A nanobody against Leptolinea MoaD

The surface of MoaD covered by this nanobody consisted mainly of an exposed strand and a neighbouring helix. A strand edge offers backbone hydrogen bonds to a partner, while hydrophobic side chains between strand and helix offer a place to pack. MoaD is a small sulfur carrier in molybdenum cofactor biosynthesis. All complexes here were modelled, so every outcome was a prediction rather than a measurement.

Target sequence: MVNINLHAVFSVETGVKKFRLDIPEGTPAGKAILQIVALYPALRKYWITEDNGLSEHVFVVLNGKDIYTYPEGLQTLLTAEDTLDFFSPLAGG

Starting nanobody: EVQLAESGGGLVEPGGSLRLSCAASGRTISDLKLGWGRQAPGKQRELVATILPNGITAYVDSVKGRFTISRDNAKNTVYLQMNSLKPEDTAVYYCNAAPPGRDGRTGGSWGQGTQVTVSS

Predicted structure:
Amino acid sequence: MVNINLHAVFSVETGVKKFRLDIPEGTPAGKAILQIVALYPALRKYWITEDNGLSEHVFVVLNGKDIYTYPEGLQTLLTAEDTLDFFSPLAGG
Amino acid sequence: EVQLAESGGGLVEPGGSLRLSCAASGRTISDLKLGWGRQAPGKQRELVATILPNGITAYVDSVKGRFTISRDNAKNTVYLQMNSLKPEDTAVYYCNAAPPGRDGRTGGSWGQGTQVTVSS
């Protein structure tokens, strides 16, 4: 399972702050994000652009590092017990 | 639309198990996002387990490894297996259903609830 932490407005909009996502080993981070949006559709307007890309208004942190510091970015493969944190840049946290 | 009826609640000692069932009628559940919420006294209802039509599941951290959501599309039924129950799990448990892309909490259907009480 992958650990998911929603911060600030994302936790308010969904009613959930921390949850575990049961997805296959080796799922790319970008695919996991789409599954989270399917589980919590209120996130779509914050996370997903009109052309199905990732919004600039969500900051994605994998295991304490900005996802875009990984060479593969959103194609980075997730493994069991990985942690994804989702921050709003405007919330400062 | 979809009607939901929960069953299987009751009184159980800490460490015990219960299996909740939710029978759906009015439409098939195979293309629905299904879930279980709970509401403890004085608290807001929270979704604790969710399952997508593609089988992906999610659980709030407080129930990790203890609760399992499943669906039986042929029986039009969703289940919650609850193991290692704690007093903090005491709540009314509600079944939830929504089309994919609709918020289950605010835009979905809820059942009437079944009481689960975990006490010595």

Residues were numbered sequentially along each chain, not by an antibody scheme. In the starting model, the binder's CDR2 and framework Asp61 ran along the target strand from Lys18 to Asp22. CDR1 and CDR2 met the target helix around Leu39, and CDR3 reached target Thr14. A script chose the changes, all in the binder, and each mutant was compared with the parent sequence, meaning the best design so far.

The first mutant combined p.Arg102Gly and p.Arg105Leu in CDR3. Arg102 had only grazed target Pro41, whereas Arg105 had rested on target Thr14 and hydrogen-bonded to the backbone of Glu13 and Thr14. The pair was predicted to weaken binding greatly. No reliable pose emerged, possibly because leucine's side chain cannot donate hydrogen bonds.

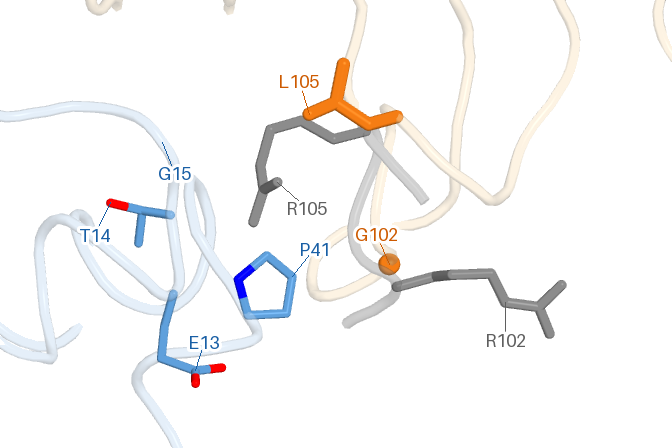
The p.Arg102Gly and p.Arg105Leu changes near target Glu13, Thr14 and Pro41, with old side chains gray, new ones orange and target residues blue. Only one of the repeated predictions is pictured each time, with dashes for its possible hydrogen bonds; the text goes by what most predictions agree on, which may be fewer bonds.

Next came p.Lys33Arg in CDR1 and p.Asp103Gly in CDR3. Lys33 had lain against target Leu39 and bonded to the backbone of Ala38 and Leu39, while Asp103 had brushed target Glu13, Pro41 and Ala42. The predicted effect was much weaker binding. The complex could not be placed with confidence. Arginine kept the charge, but its broader tip may have fitted the helix end poorly.

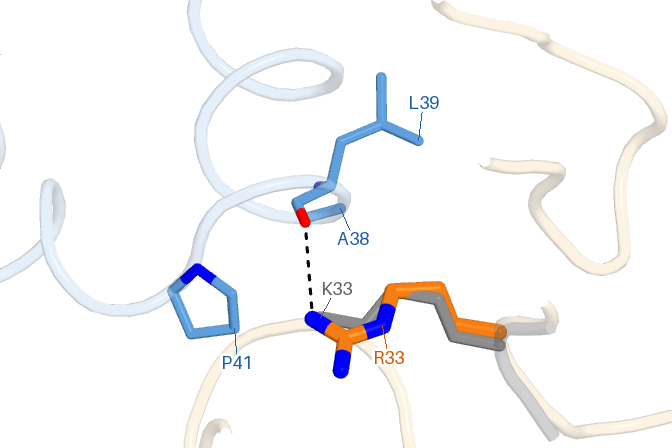
The p.Lys33Arg change beside target Ala38, Leu39 and Pro41.

Another mutant carried p.Gly101Leu, at a CDR3 residue skimming target Pro41, and p.Arg105His, at the contact with target Glu13 and Thr14. It was predicted to be a far weaker binder than the parent sequence, and had no dependable pose. Histidine lacks arginine's reach, and leucine may have restricted the loop.

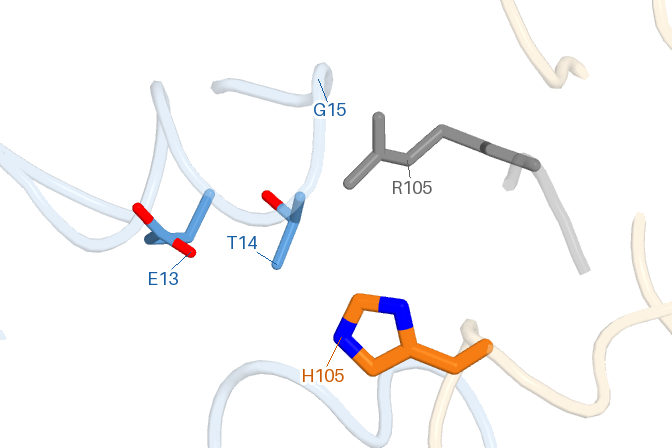
The p.Arg105His change near target Glu13, Thr14 and Gly15, overlaid on the parent's pose.

In CDR2, p.Ile56Ser replaced a side chain nestled against target Ile23 and Gln35, while p.Arg105Phe altered the Thr14 contact. Together they sharply weakened predicted binding. The binder's position became uncertain, plausibly because serine offered little hydrophobic surface and phenylalanine no side-chain hydrogen bonds.

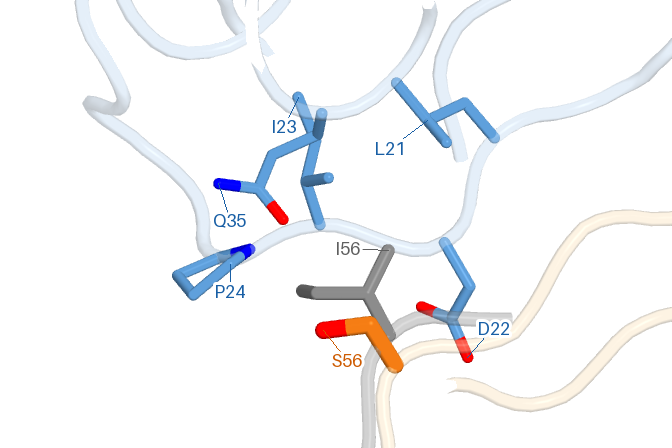
The p.Ile56Ser change near target Ile23 and Gln35, overlaid on the parent's pose.

The same Ile23 and Gln35 contact was altered by p.Ile56Phe, alongside p.Tyr59Gln. Tyr59, also in CDR2, had leaned on target Met1 and paired backbones with Arg20. Binding was expected to become much weaker. No convincing complex formed; a rigid ring at position 56 may have been too bulky.

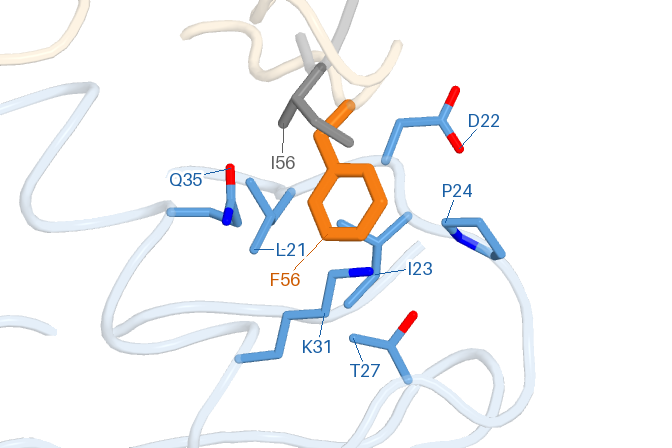
The p.Ile56Phe change near target Ile23, Pro24 and Gln35.

The p.Asn54Ser change replaced the CDR2 residue hydrogen-bonded to target Gln35, and p.Tyr59Glu the one contacting Met1 and Arg20. Carrying both, the nanobody was predicted to bind far more weakly. Its pose was unresolved. Serine may have fallen short of Gln35, and any attraction between glutamate and Arg20 apparently did not compensate.

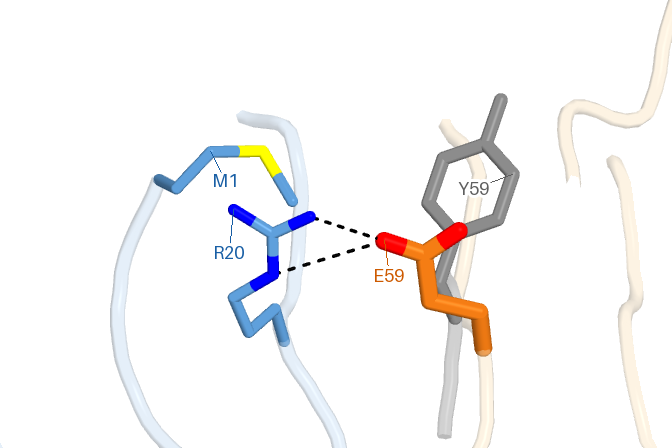
The p.Tyr59Glu change beside target Met1 and Arg20.

Then p.Lys33Arg and p.Arg105Leu were combined, altering the residues bonded to target Ala38 and Leu39 and to Glu13 and Thr14. This markedly weakened binding in the prediction, leaving no trustworthy pose. Two separate backbone anchors may have been disturbed at once.

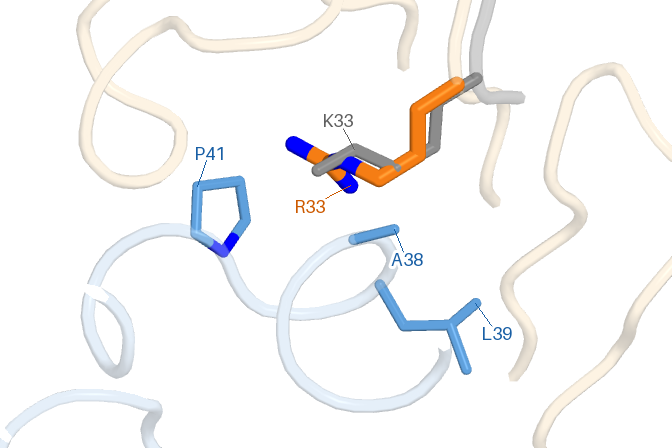
The p.Lys33Arg change with target Ala38, Leu39 and Pro41.

Within CDR3, p.Asp103Leu replaced a residue lightly touching target Glu13, Pro41 and Ala42, and p.Arg105Tyr the one lying on Thr14. The computed result was far weaker binding. No clear pose appeared, and the loop may have needed one or both charged side chains.

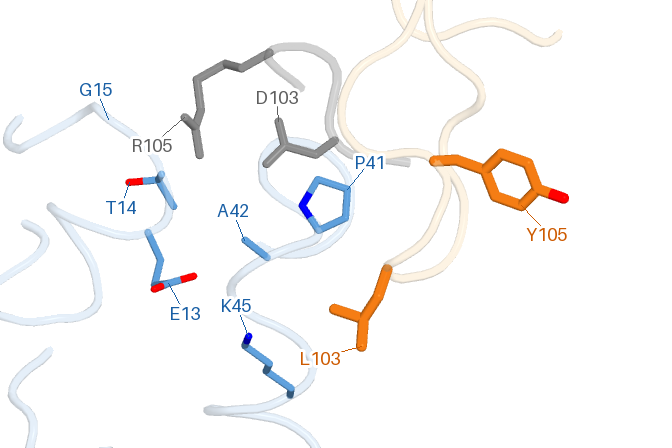
The p.Asp103Leu and p.Arg105Tyr changes near target Thr14, Pro41 and Ala42, overlaid on the parent's pose.

The same two positions, facing target Pro41 and Thr14, received p.Asp103Trp and p.Arg105His. This mutant was expected to be a much weaker binder than the parent sequence. Its placement was doubtful, and tryptophan may have found no pocket to fill.

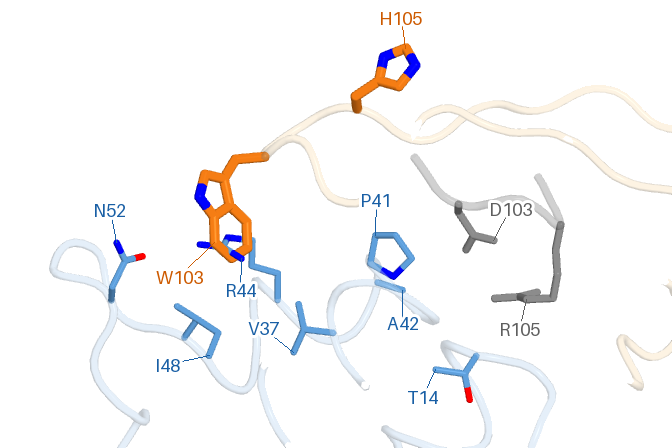
The p.Asp103Trp and p.Arg105His changes near target Thr14, Pro41 and Arg44, overlaid on the parent's pose.

The following mutant joined p.Tyr59Thr, at the contact with target Met1 and Arg20, to p.Arg102Asn, at the fringe of Pro41. The pair greatly improved predicted binding and became the parent sequence. Thr59 kept the backbone bond to Arg20 but left Met1, and Asn102 still only grazed Pro41. Binder Ala58 gained packing on target Tyr40, while Lys33 lost its bond to Ala38. Threonine favors extended backbones and may have helped the strand pairing, although neither change was tested alone.

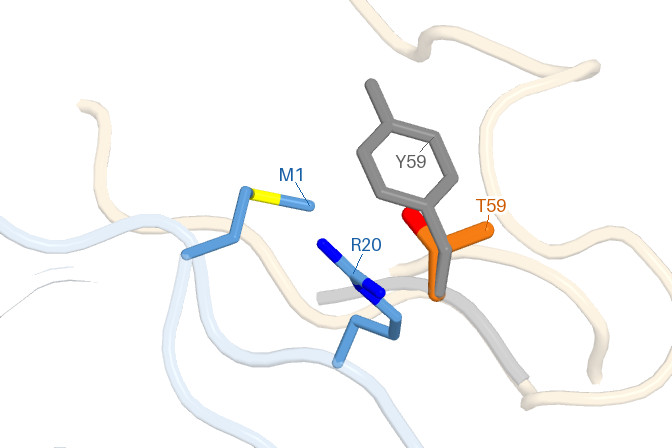
The p.Tyr59Thr change beside target Met1 and Arg20.

On this background, p.Thr50Trp and p.Ile56Asn replaced CDR2 residues that had packed on target Leu39 and on Ile23 and Gln35, respectively. The expected effect was much weaker binding, with no credible pose. Tryptophan may have crowded Leu39, while asparagine put a polar group at a hydrophobic contact.

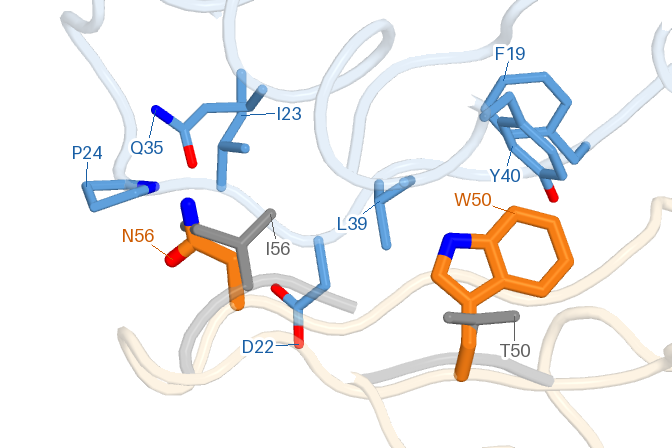
The p.Thr50Trp and p.Ile56Asn changes near target Ile23, Gln35 and Leu39, overlaid on the parent's pose.

Next were p.Lys33Trp, at the residue packed against and bonded to target Leu39, and p.Asp103Phe, at the edge of Pro41. With these, the nanobody was modelled as a far weaker binder than its parent. It had no settled pose, perhaps because an indole could not replace lysine's slender reach to the backbone.

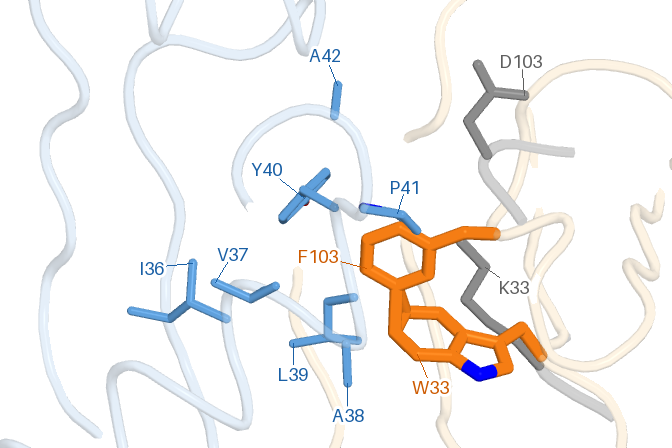
The p.Lys33Trp and p.Asp103Phe changes near target Leu39 and Pro41, overlaid on the parent's pose.

In CDR3, p.Asn102Lys altered a residue skimming target Pro41, and p.Gly104Gln one without lasting target contact. The pair improved predicted binding and was carried forward. Lys102 remained marginal and Gln104 found no steady partner, but binder Lys33 regained its bond to target Ala38 as Ala58 lost its packing on Tyr40. The new residues' contacts did not explain the gain, which may have come through loop shape.

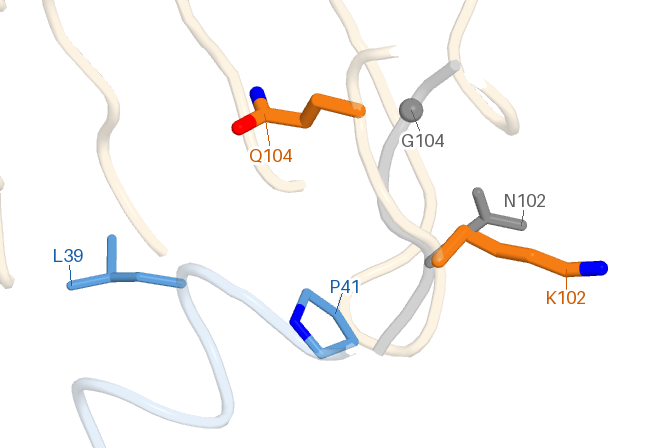
The p.Asn102Lys and p.Gly104Gln changes near target Leu39 and Pro41.

Then p.Ile56Val shortened the side chain against target Ile23 and Gln35, and p.Thr59Tyr restored tyrosine at the backbone pairing with Arg20. Binding was expected to get much weaker. Val56 kept its partners, and Tyr59 held Arg20 and regained Met1, but binder Asp61 lost its backbone bond to target Lys18. The strand pairing may have mattered more than touching Met1.

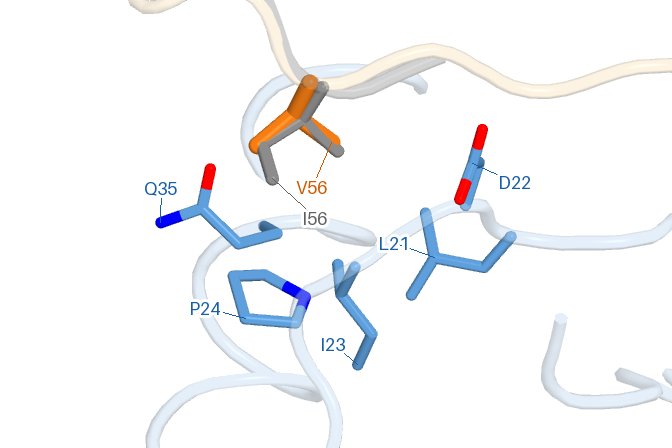
The p.Ile56Val change near target Ile23 and Gln35.

Another mutant paired p.Thr50Ile, at a residue resting on target Leu39, with p.Thr57Ser, at the CDR2 backbone bond to target Asp22. It was predicted to be a stronger binder than the parent sequence, which it replaced. Ile50 packed on both Leu39 and Tyr40, and Ser57 kept the backbone bond, although binder Arg105 lost its bond to target Glu13. Fuller hydrophobic packing was a plausible reason, but serine's share was unknown.

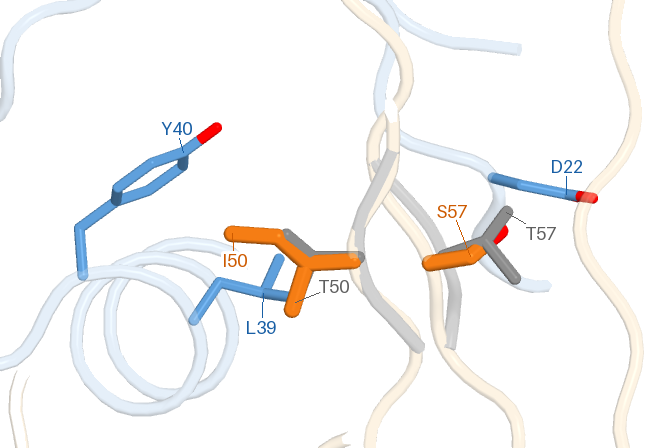
The p.Thr50Ile and p.Thr57Ser changes with target Asp22, Leu39 and Tyr40.

In CDR2, p.Leu52Arg replaced a side chain lying on target Ala38 and Leu39, and p.Thr59Val the residue paired with Arg20. These changes severely weakened predicted binding. No reliable pose remained, possibly because a charge had entered the hydrophobic patch or because Thr59's hydroxyl mattered.

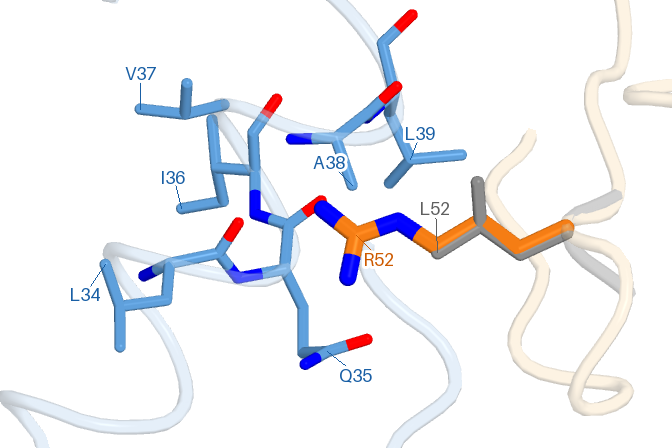
The p.Leu52Arg change near target Gln35, Ala38 and Leu39, overlaid on the parent's pose.

The p.Gly101Leu and p.Asp103Ile changes both fell at CDR3 residues just brushing target Pro41. Their predicted effect was far weaker binding, with an uncertain pose. Such faint contacts did not explain the loss; the original residues may have supported the loop's conformation.

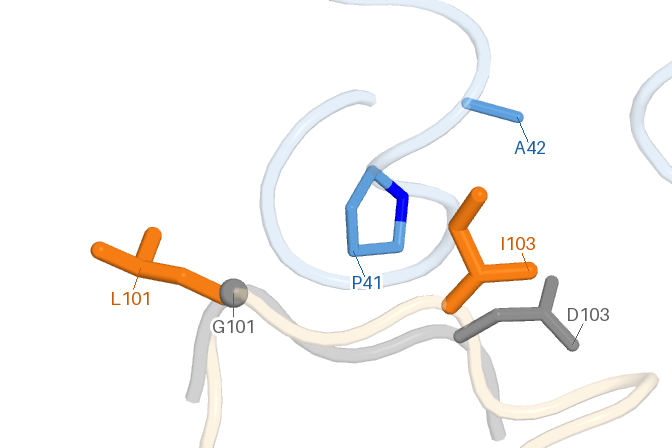
The p.Gly101Leu and p.Asp103Ile changes near target Pro41 and Ala42.

Then p.Asp103Leu, beside target Pro41, was combined with p.Arg105Lys, at a residue by now only grazing target Thr14 and Gly15. This mutant was expected to bind much more weakly than the parent sequence and could not be positioned reliably. Keeping a positive charge at position 105 was apparently insufficient, at least without Asp103.

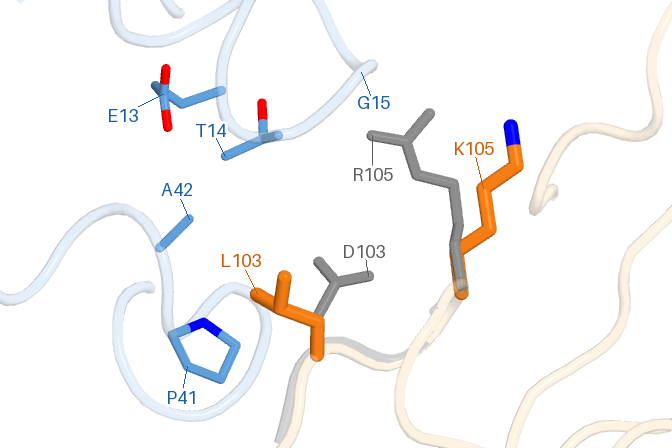
The p.Asp103Leu and p.Arg105Lys changes near target Thr14, Gly15 and Pro41, overlaid on the parent's pose.

The p.Ile50Val change trimmed the side chain against target Leu39 and Tyr40, and p.Ser57Thr restored threonine opposite Asp22. Together they greatly weakened predicted binding. Val50 touched only Leu39, and Thr57 kept the backbone bond. Binder Arg105 recovered its bonds to target Glu13 and Thr14 and its packing on Thr14, which suggested that those contacts could not make up for losing Tyr40, Ser57 or both.

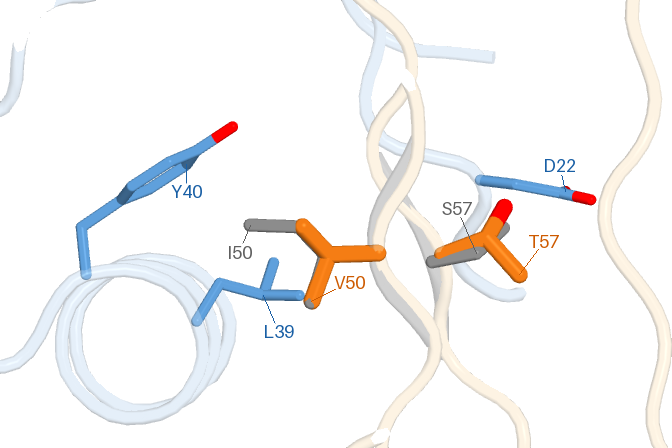
The p.Ile50Val and p.Ser57Thr changes with target Asp22, Leu39 and Tyr40.

The best design carried p.Thr50Ile, p.Thr57Ser, p.Tyr59Thr, p.Arg102Lys and p.Gly104Gln. Its interface was modelled with confidence, and it was predicted to bind far better than the starting nanobody.

Final sequence: EVQLAESGGGLVEPGGSLRLSCAASGRTISDLKLGWGRQAPGKQRELVAIILPNGISATVDSVKGRFTISRDNAKNTVYLQMNSLKPEDTAVYYCNAAPPGKDQRTGGSWGQGTQVTVSS

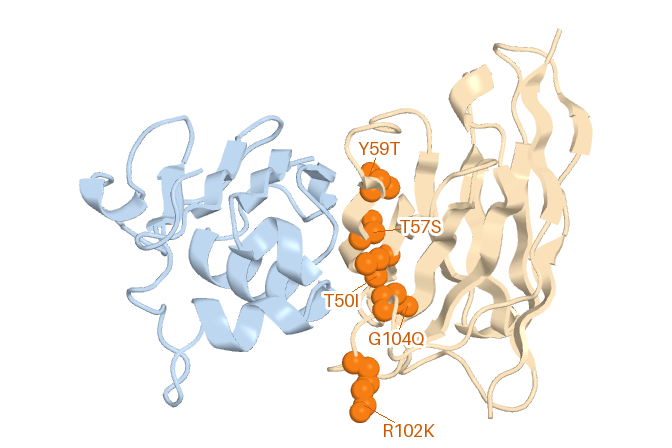
The whole final complex, with the target pale blue, the binder pale orange and side chains differing from the start as orange spheres.

The predictions favored a binder that paired backbones with the target strand, through Ser57 to Asp22, Thr59 to Arg20 and Asp61 to Lys18, with small hydroxyl side chains at 57 and 59. They also favored aliphatic packing: binder Ile50 on target Leu39 and Tyr40, Leu52 on Ala38 and Leu39, Ile56 on Ile23 and Gln35, and Ala58 on Phe19 and Leu39. Polar anchors completed the interface, with binder Lys33 reaching the target backbone at Ala38 and Leu39, and Asn54 bonding to Gln35.

The predictions disfavored mutants with aromatic rings at binder positions 33, 50 or 56, smaller side chains at 56, or arginine at 33 or 52. In CDR3, polar replacements at 102 and 104 were accepted, whereas every mutant that replaced Gly101, Asp103 or Arg105 fared far worse. Because changes always came in pairs, these preferences remained inferences about individual positions.